The starting design is a nanobody directed at triple gene block protein 1 from Carlavirus, and it has no position on that target that can be modelled with confidence. Every structure here is computed, and each verdict on binding is a prediction drawn from a modelled interface, not a measurement.

The target, possibly one domain of the full protein: MDVLIKLALERGFDRIHSNYSGCAVFHCVPGAGKTTLIRDLLQRDSRFQALTFGVVDKQSLSGRRIKGPSERLEEGKLTIVDEYTEGDWEIYKPIALFGDPIQSCNLSRVKPSNFECRRTFRFGRQTCALLGRLGFHITSEFDDEVIIGDVFSIEPEGLIIAFEPEVKELLEDHGCDYSEPCALRGRTTKAVTFITASESIPESLAHLFFIALTRHQEKLIVLSRNATFGAT

The starting nanobody: QVQLVESGGGLVQPGGSLRLSCAASRSVSTFILVGWYRQAPGKERESVASHVSGQSPEYADSVKGRFTISRDNAKNTVYLQMNSLKPEDTAVYYCTTLTFRTGFTSWGQGTQVTVSS

Co-folded model of the target and the binder:
Amino acid sequence: MDVLIKLALERGFDRIHSNYSGCAVFHCVPGAGKTTLIRDLLQRDSRFQALTFGVVDKQSLSGRRIKGPSERLEEGKLTIVDEYTEGDWEIYKPIALFGDPIQSCNLSRVKPSNFECRRTFRFGRQTCALLGRLGFHITSEFDDEVIIGDVFSIEPEGLIIAFEPEVKELLEDHGCDYSEPCALRGRTTKAVTFITASESIPESLAHLFFIALTRHQEKLIVLSRNATFGAT
Amino acid sequence: QVQLVESGGGLVQPGGSLRLSCAASRSVSTFILVGWYRQAPGKERESVASHVSGQSPEYADSVKGRFTISRDNAKNTVYLQMNSLKPEDTAVYYCTTLTFRTGFTSWGQGTQVTVSS
């Protein structure tokens, strides 16, 4: 536990509440480096093992990697669960849970956090500014580009994301490929175009918008009718 | 930022009841999780009650059957009903919440509950 907490504090987590009764909860924003932190812990200390309900690590020569929920875990090791809101983590009796509640498709699994990190290394200040206007408080020291435009005036670039039925129908009618946000959790790409029929984020869909707005590293294009998304 | 203000604390005799209120600056219907924590003198802050939307409330073993957490969306308020109070329930009680917009916890300033004859 002490090695994990020390590493987390070094990587920009803040202590929120110290009473975790043998299982500490770590919440962070997309791109905060939680997967890298867990990998580094596994290399530093052989007492730990980790699994995720998200994207698993590729096989490695060391074998010390983040595993999937169907893989066997070793008895007597300290277990960490990443993406804990996305599966039945309790059966693994972990000593730590990592997740991002905003991206969760299943809010019934959310637990109060002990440690939090609001800093991203994935996207940049322009996206953080857009997210701030939408009520999400995330910081970055990096630059990126955000373009908010009209869906009929600007060509999409990179990965196209959509989930609203009206928008999906439009894309399908024009033979355009797209991905839905829940299929993209844990994935990152250089450029994203998000197409939306909305001007603001409905509460019930906040996780879908949040995922859609946070997959890029360099460039985010948000297309709406008359470029109205995020205007208010 | 969600602002939380606790009230309803005070001095009460053992066996008595209090109802704590936590007024929120945003609609409580948007809260993913609401909770009550307490901190007694010289002790660490501990969870007392929590409620994740769509789930049954959870309670510390020491308060099960005596305390009830609830929300009133019309008043933007979270409550903790405390019955059959004991001297060991003496603490500062803090309201906390997690919202969609912030993704992180917010805490109130606390309200004192003292159970003494």

Residues are numbered sequentially along each chain, without an antibody scheme. Each candidate makes substitutions in the incumbent, the best nanobody so far.

The first candidate changes Thr30 to Ile in CDR1 and Gly103 to Asn in CDR3, neither having any reliable contacts. The prediction is essentially no change from the incumbent. The nanobody still has no settled position, so the starting design stays.

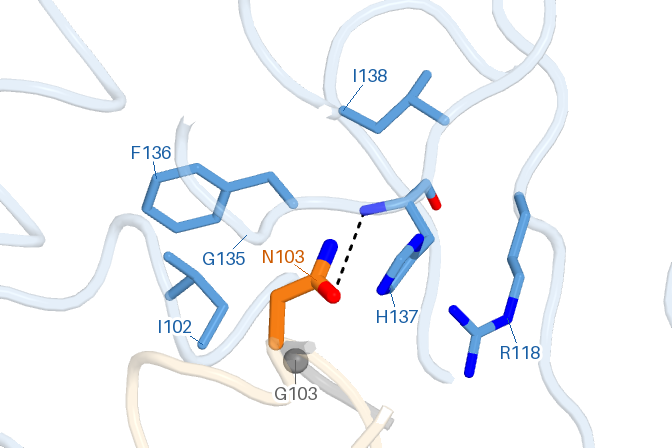
Gly103 to Asn near the target's Ile102, Arg118 and Phe136, with the old side chain gray, the new one orange and target residues blue. The close-ups each come from a single predicted structure, whose polar contacts are dashed; the description keeps to bonds found in a majority of the models.

Next comes Gly103 to Thr alone. Relative to the incumbent, this seems to leave predicted complex formation unaffected. Placement remains uncertain, so there are no contacts to interpret, and the substitution is dropped.

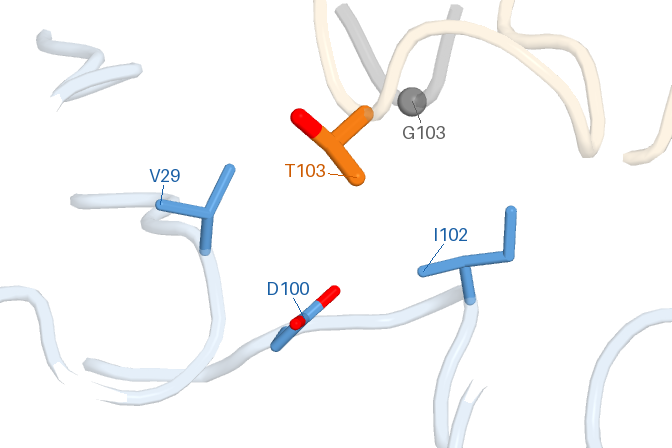
Gly103 to Thr, with the target's Val29, Asp100 and Ile102.

Leu98 to Met alters another CDR3 residue with no known partner. It makes predicted binding stronger and is carried forward. The nanobody now has a credible position, with Met98 resting against the target's Pro101. Methionine is unbranched and more flexible than leucine, which may let it fit this nonpolar spot.

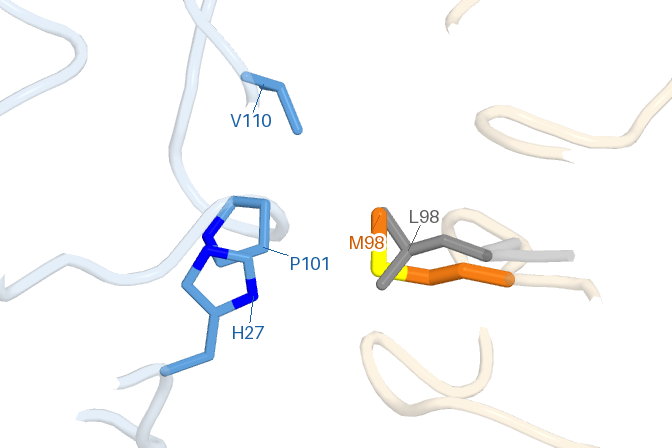
Leu98 to Met, with the target's His27, Pro101 and Val110.

The next candidate pairs Val52 to Thr in CDR2 with Phe104 to Ser in CDR3. Val52 lies against the target's Val110, and Phe104 against its Val29, Glu116, Cys117 and Arg118. The model flags a possible affinity gain, and both substitutions are kept.

Thr52 packs against the target's Leu107 and Val110 and hydrogen-bonds to the Val110 backbone, while Ser104 hydrogen-bonds to its Glu116 and Arg118. The nanobody shifts, giving up framework contacts with the target's residues 17 to 19 and bringing Thr30, Ile32 and Leu33 onto the target's Glu203, Pro101 and Lys111, respectively. Small hydroxyl side chains plausibly suit these partly polar sites, though neither substitution can be credited alone.

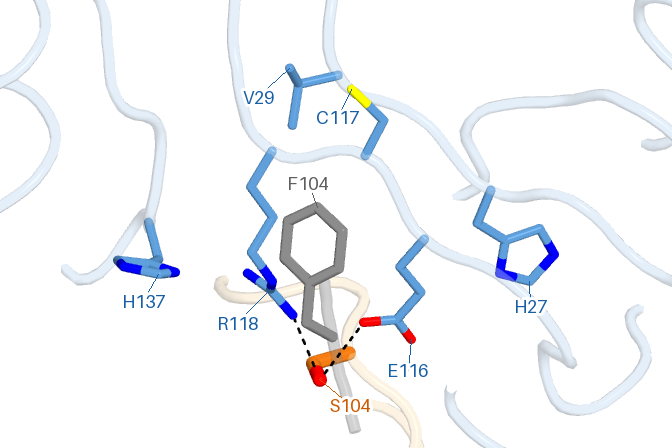
Phe104 to Ser, with the target's Val29, Glu116, Cys117 and Arg118.

Phe100 to Arg replaces a CDR3 ring that only grazes the target's Ile102, Phe136, Glu203 and Ala206. This is probably a worse binder, by prediction, and is set aside. Arg100 lies against the target's Leu107, Ala206 and His207, but the contacts just gained by the nanobody's Thr30, Ile32 and Leu33 disappear. In this background, accommodating arginine may pull CDR1 away.

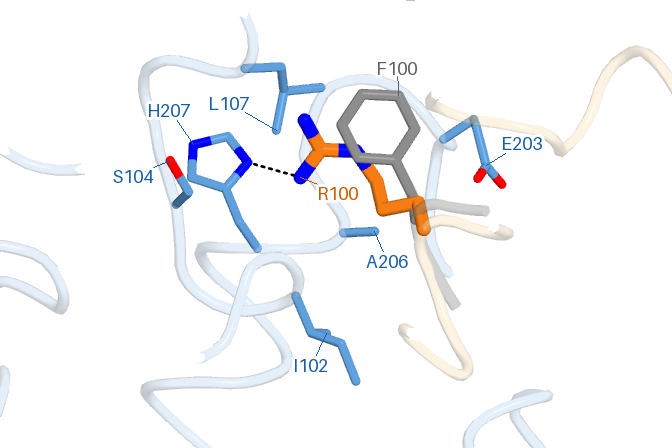
Phe100 to Arg, with the target's Leu107, Glu203, Ala206 and His207.

Gly54 to Val in CDR2 comes with Arg101 to Leu in CDR3. Gly54 has no lasting contact. Arg101 hydrogen-bonds to the backbone of the target's Leu134 and Ile201, packs against its Phe136 and Ile201, and forms a salt bridge with its Glu203. The prediction is a large regression from the incumbent. The complex can no longer be placed reliably, and this pair alone cannot show which substitution is responsible.

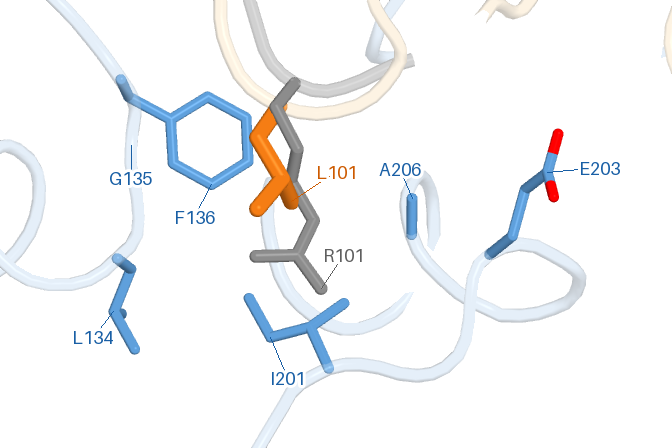
Arg101 to Leu, from the paired candidate, with the target's Leu134, Phe136, Ile201 and Glu203.

Arg101 to Leu is then tried alone, removing that same polar network. Relative to the incumbent, it seems to leave predicted complex formation about the same, and Arg101 stays. Leu101 merely brushes the target's Leu134, Gly135 and Phe136, while the nanobody's Leu33 gains the target's Val110. The arginine's bonds thus look dispensable, which points to Val54 in the preceding loss. CDR2 may need a backbone shape there that glycine allows and valine resists.

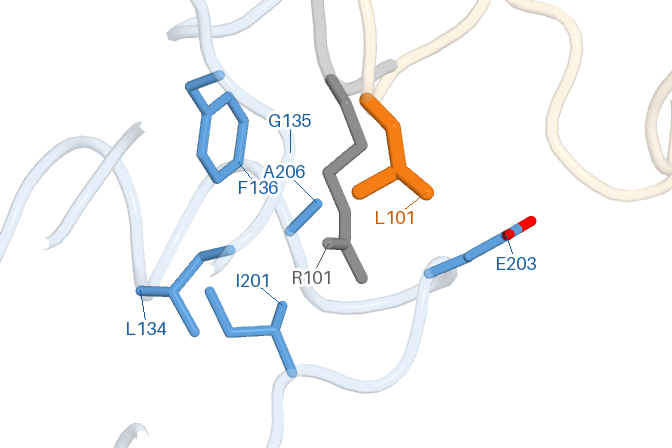
Arg101 to Leu alone, with the target's Leu134, Gly135 and Phe136.

Gly103 to Tyr and Thr105 to Trp put large rings into CDR3. Gly103 skims the target's His27, Ile102, Glu116 and Arg118. Thr105 packs against the target's Pro112 and hydrogen-bonds to its Ser113, at both side chain and backbone, and through its own backbone to Glu116. The pair makes predicted binding much weaker. No dependable arrangement remains, perhaps because one or both rings crowd a closely fitting loop.

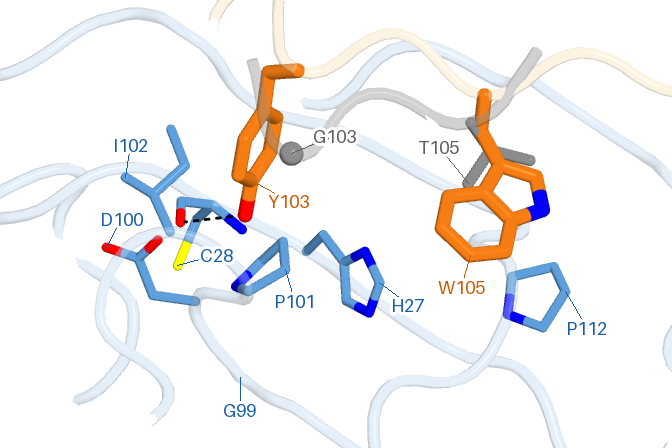
Thr105 to Trp and Gly103 to Tyr, with the target's His27, Pro101, Ile102 and Pro112.

Ile32 to Pro and Thr105 to Pro follow. Ile32, in CDR1, touches the target's Pro101 and Val110, and Thr105 holds the bonds just described. The model flags a possible affinity loss, and a large one. The nanobody again has no settled position. Proline restricts the backbone and has neither an amide hydrogen nor a hydroxyl, so it could break the bonding at 105, distort CDR1, or both.

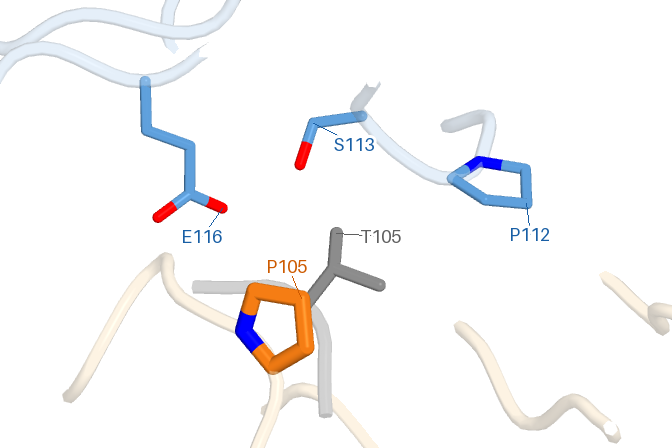
Thr105 to Pro, with the target's Pro112, Ser113 and Glu116.

Thr52 to Ile and Ser104 to Lys remove the hydroxyl side chains at the target's Val110 and at its Glu116 and Arg118. The result is probably a far worse binder, as modelled. Ile52 touches the target's Leu107 and Ser108 but has no bond to Val110, and Lys104 hardly reaches its predecessor's partners. The nanobody's Thr30, Ile32 and Gln55 also lose contacts, although its Arg45 bonds to the target's His17. Lost hydrogen bonds are a likely cause, and lysine's charge may sit poorly beside the target's Arg118.

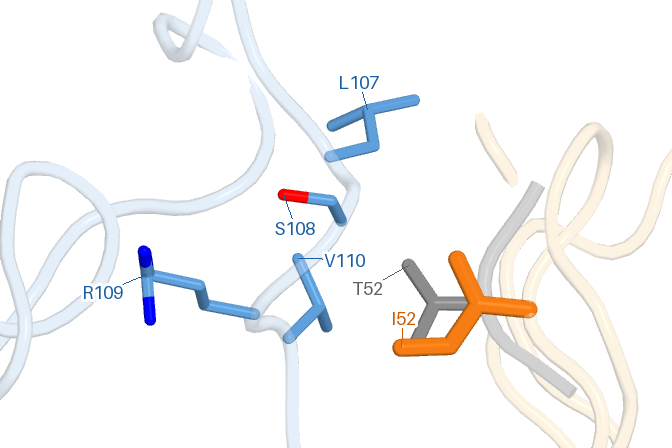
Thr52 to Ile, with the target's Leu107, Ser108, Arg109 and Val110.

Phe100 to Asp and Ser104 to Val replace the lightly touching ring and, again, the hydrogen-bonding serine. This entry is a large predicted regression from the incumbent. Asp100 meets the target's Phe136, and Val104 rests on its Arg118 without bonding. The nanobody shifts, regaining framework contacts with the target's His17 and Ser18 while losing CDR1 contacts. Either the missing hydroxyl or an acid near the target's Glu203 could be to blame.

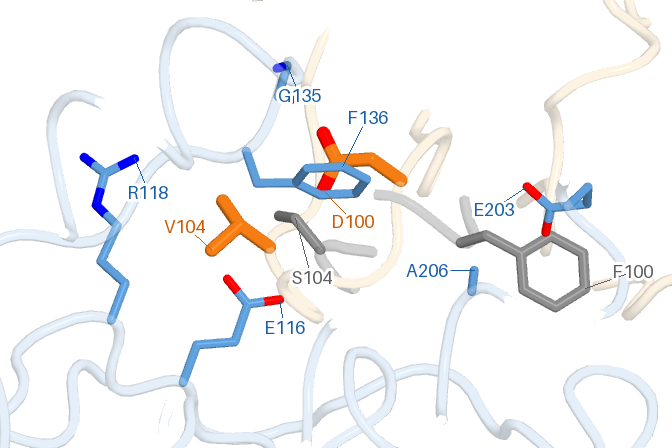
Ser104 to Val and Phe100 to Asp, with the target's Glu116, Arg118, Phe136 and Glu203.

Glu58 to Gln in CDR2 accompanies Ser104 to Phe, which restores the original ring in place of the bonded serine. Glu58 forms a salt bridge with the target's Arg109 but also lies near its like-charged Glu90. Relative to the incumbent, the pair is predicted to strongly disfavor complex formation. No reliable placement survives. Phe104 was compatible with an earlier arrangement, so the lost salt bridge may matter, or the ring may fit poorly now that Thr52 is present.

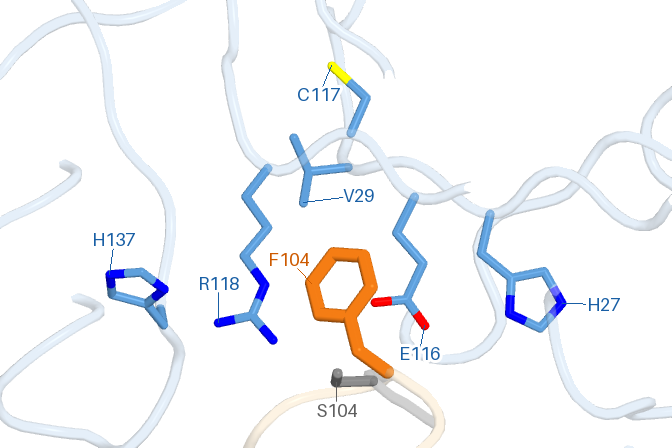
Ser104 to Phe, with the target's Val29, Glu116, Cys117 and Arg118.

Thr30 to Ser is combined with Phe100 to Arg. Thr30 rests on the target's Glu203, which Phe100 only grazes. Together they make predicted binding stronger, and this candidate becomes the incumbent. Ser30 and Arg100 both pack against that glutamate, and the nanobody's Leu33 takes up contact with the target's Val110 as Met98 loses it. Since Arg100 alone fared worse, the smaller serine may give it room to settle by the acid, though no salt bridge appears and Ser30 is untested alone.

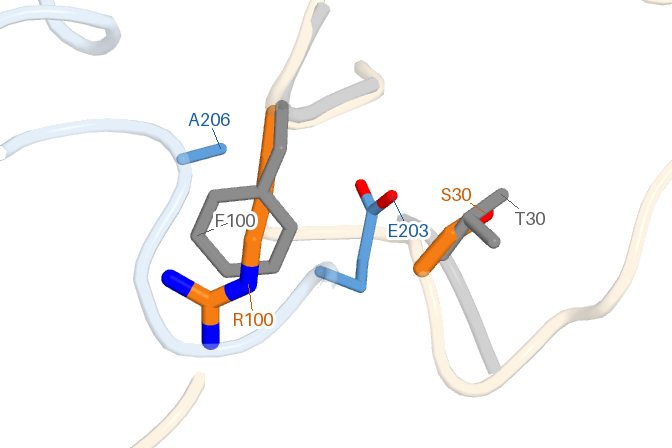
Phe100 to Arg and Thr30 to Ser, with the target's Glu203 and Ala206.

Arg101 to Phe and Thr105 to Tyr replace the salt bridge to the target's Glu203 and the threonine bonded along its Ser113 and Glu116. The model flags a possible affinity loss. Phe101 packs against the target's residues 134 to 136 and Ile201, while Tyr105 keeps only a bond to the target's Ser113 backbone. CDR1 contacts are also rearranged. Because leucine was tolerated at 101, Tyr105 is the likelier cause, though it is not isolated.

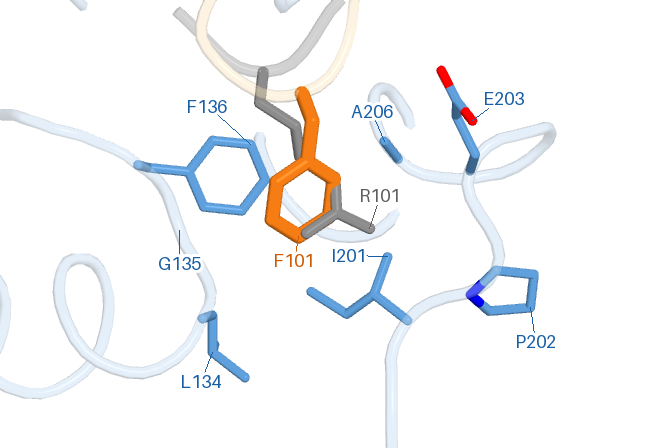
Arg101 to Phe, with the target's Leu134, Gly135, Phe136 and Ile201.

Thr52 to Arg and Ser56 to Pro both alter CDR2. Thr52 now touches the target's Leu107, Arg109 and Val110, and Ser56 hydrogen-bonds to that Arg109. The prediction is probably a worse binder. Arg52 keeps the bond to the target's Val110 backbone but packs only against its Ser108. Pro56 has no lasting partner, and the nanobody's Gln55 loses its bond to the target's Leu107. Added bulk or a stiffer backbone may spoil the fit between the loops.

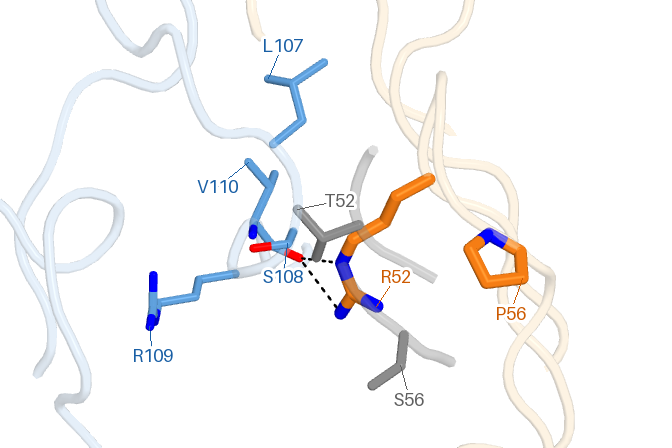
Thr52 to Arg and Ser56 to Pro, with the target's Leu107, Ser108, Arg109 and Val110.

Gln55 to Arg in CDR2 is paired with Thr102 to Trp in CDR3. Gln55 bonds to the target's Leu107 backbone and lies against its Ser108 and Arg109, while Thr102's backbone bonds to the target's Arg118. The prediction is a large regression from the incumbent. Both bonds vanish, leaving Arg55 on the target's Ser108 and Trp102 on its His137. Repulsion from the target's Arg109 and displacement of CDR3 by the ring are both plausible.

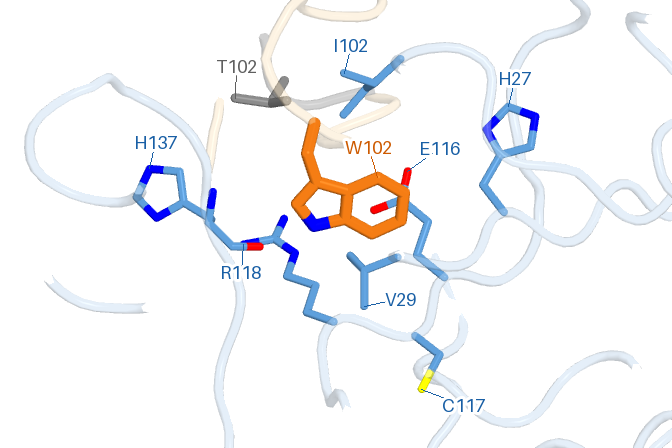
Thr102 to Trp, with the target's Glu116, Arg118 and His137.

The best design overall carries Thr30 to Ser, Val52 to Thr, Leu98 to Met, Phe100 to Arg and Phe104 to Ser. It is predicted to bind far better than the start, with moderate confidence in its interface.

Its sequence: QVQLVESGGGLVQPGGSLRLSCAASRSVSSFILVGWYRQAPGKERESVASHTSGQSPEYADSVKGRFTISRDNAKNTVYLQMNSLKPEDTAVYYCTTMTRRTGSTSWGQGTQVTVSS

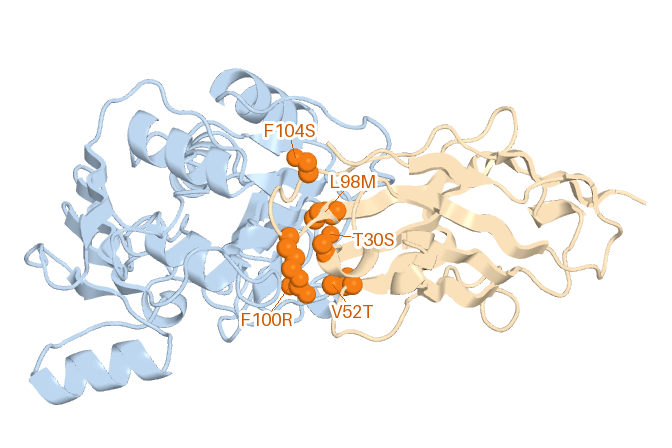
The final complex, with the target pale blue, the nanobody pale orange and side chains that differ from the start as orange spheres.

For this target, the predictions favor modest nonpolar side chains surrounded by hydrogen bonds. The nanobody's Met98 and Ile32 cover the target's Pro101, and Leu33 lies along its residues 110 to 112. CDR2 reads the target's 107 to 110 loop through polar groups on Thr52, Gln55 and Ser56, with Glu58 beside the target's Arg109. In CDR3, small hydroxyl residues suit 104 and 105, facing the target's Glu116 and Ser113, while Thr102's backbone holds its Arg118. Near the target's Glu203, Arg100 is favored when paired with Ser30, whereas Arg101 can give way to leucine despite its many contacts.

The predictions argue against replacing Gly54 with valine, putting large rings at 102 to 105, introducing proline at contacting loop positions, and adding positive charge beside the target's Arg109 or Arg118. Most of these warnings come from paired substitutions, so they apply more firmly to the combinations than to any single residue.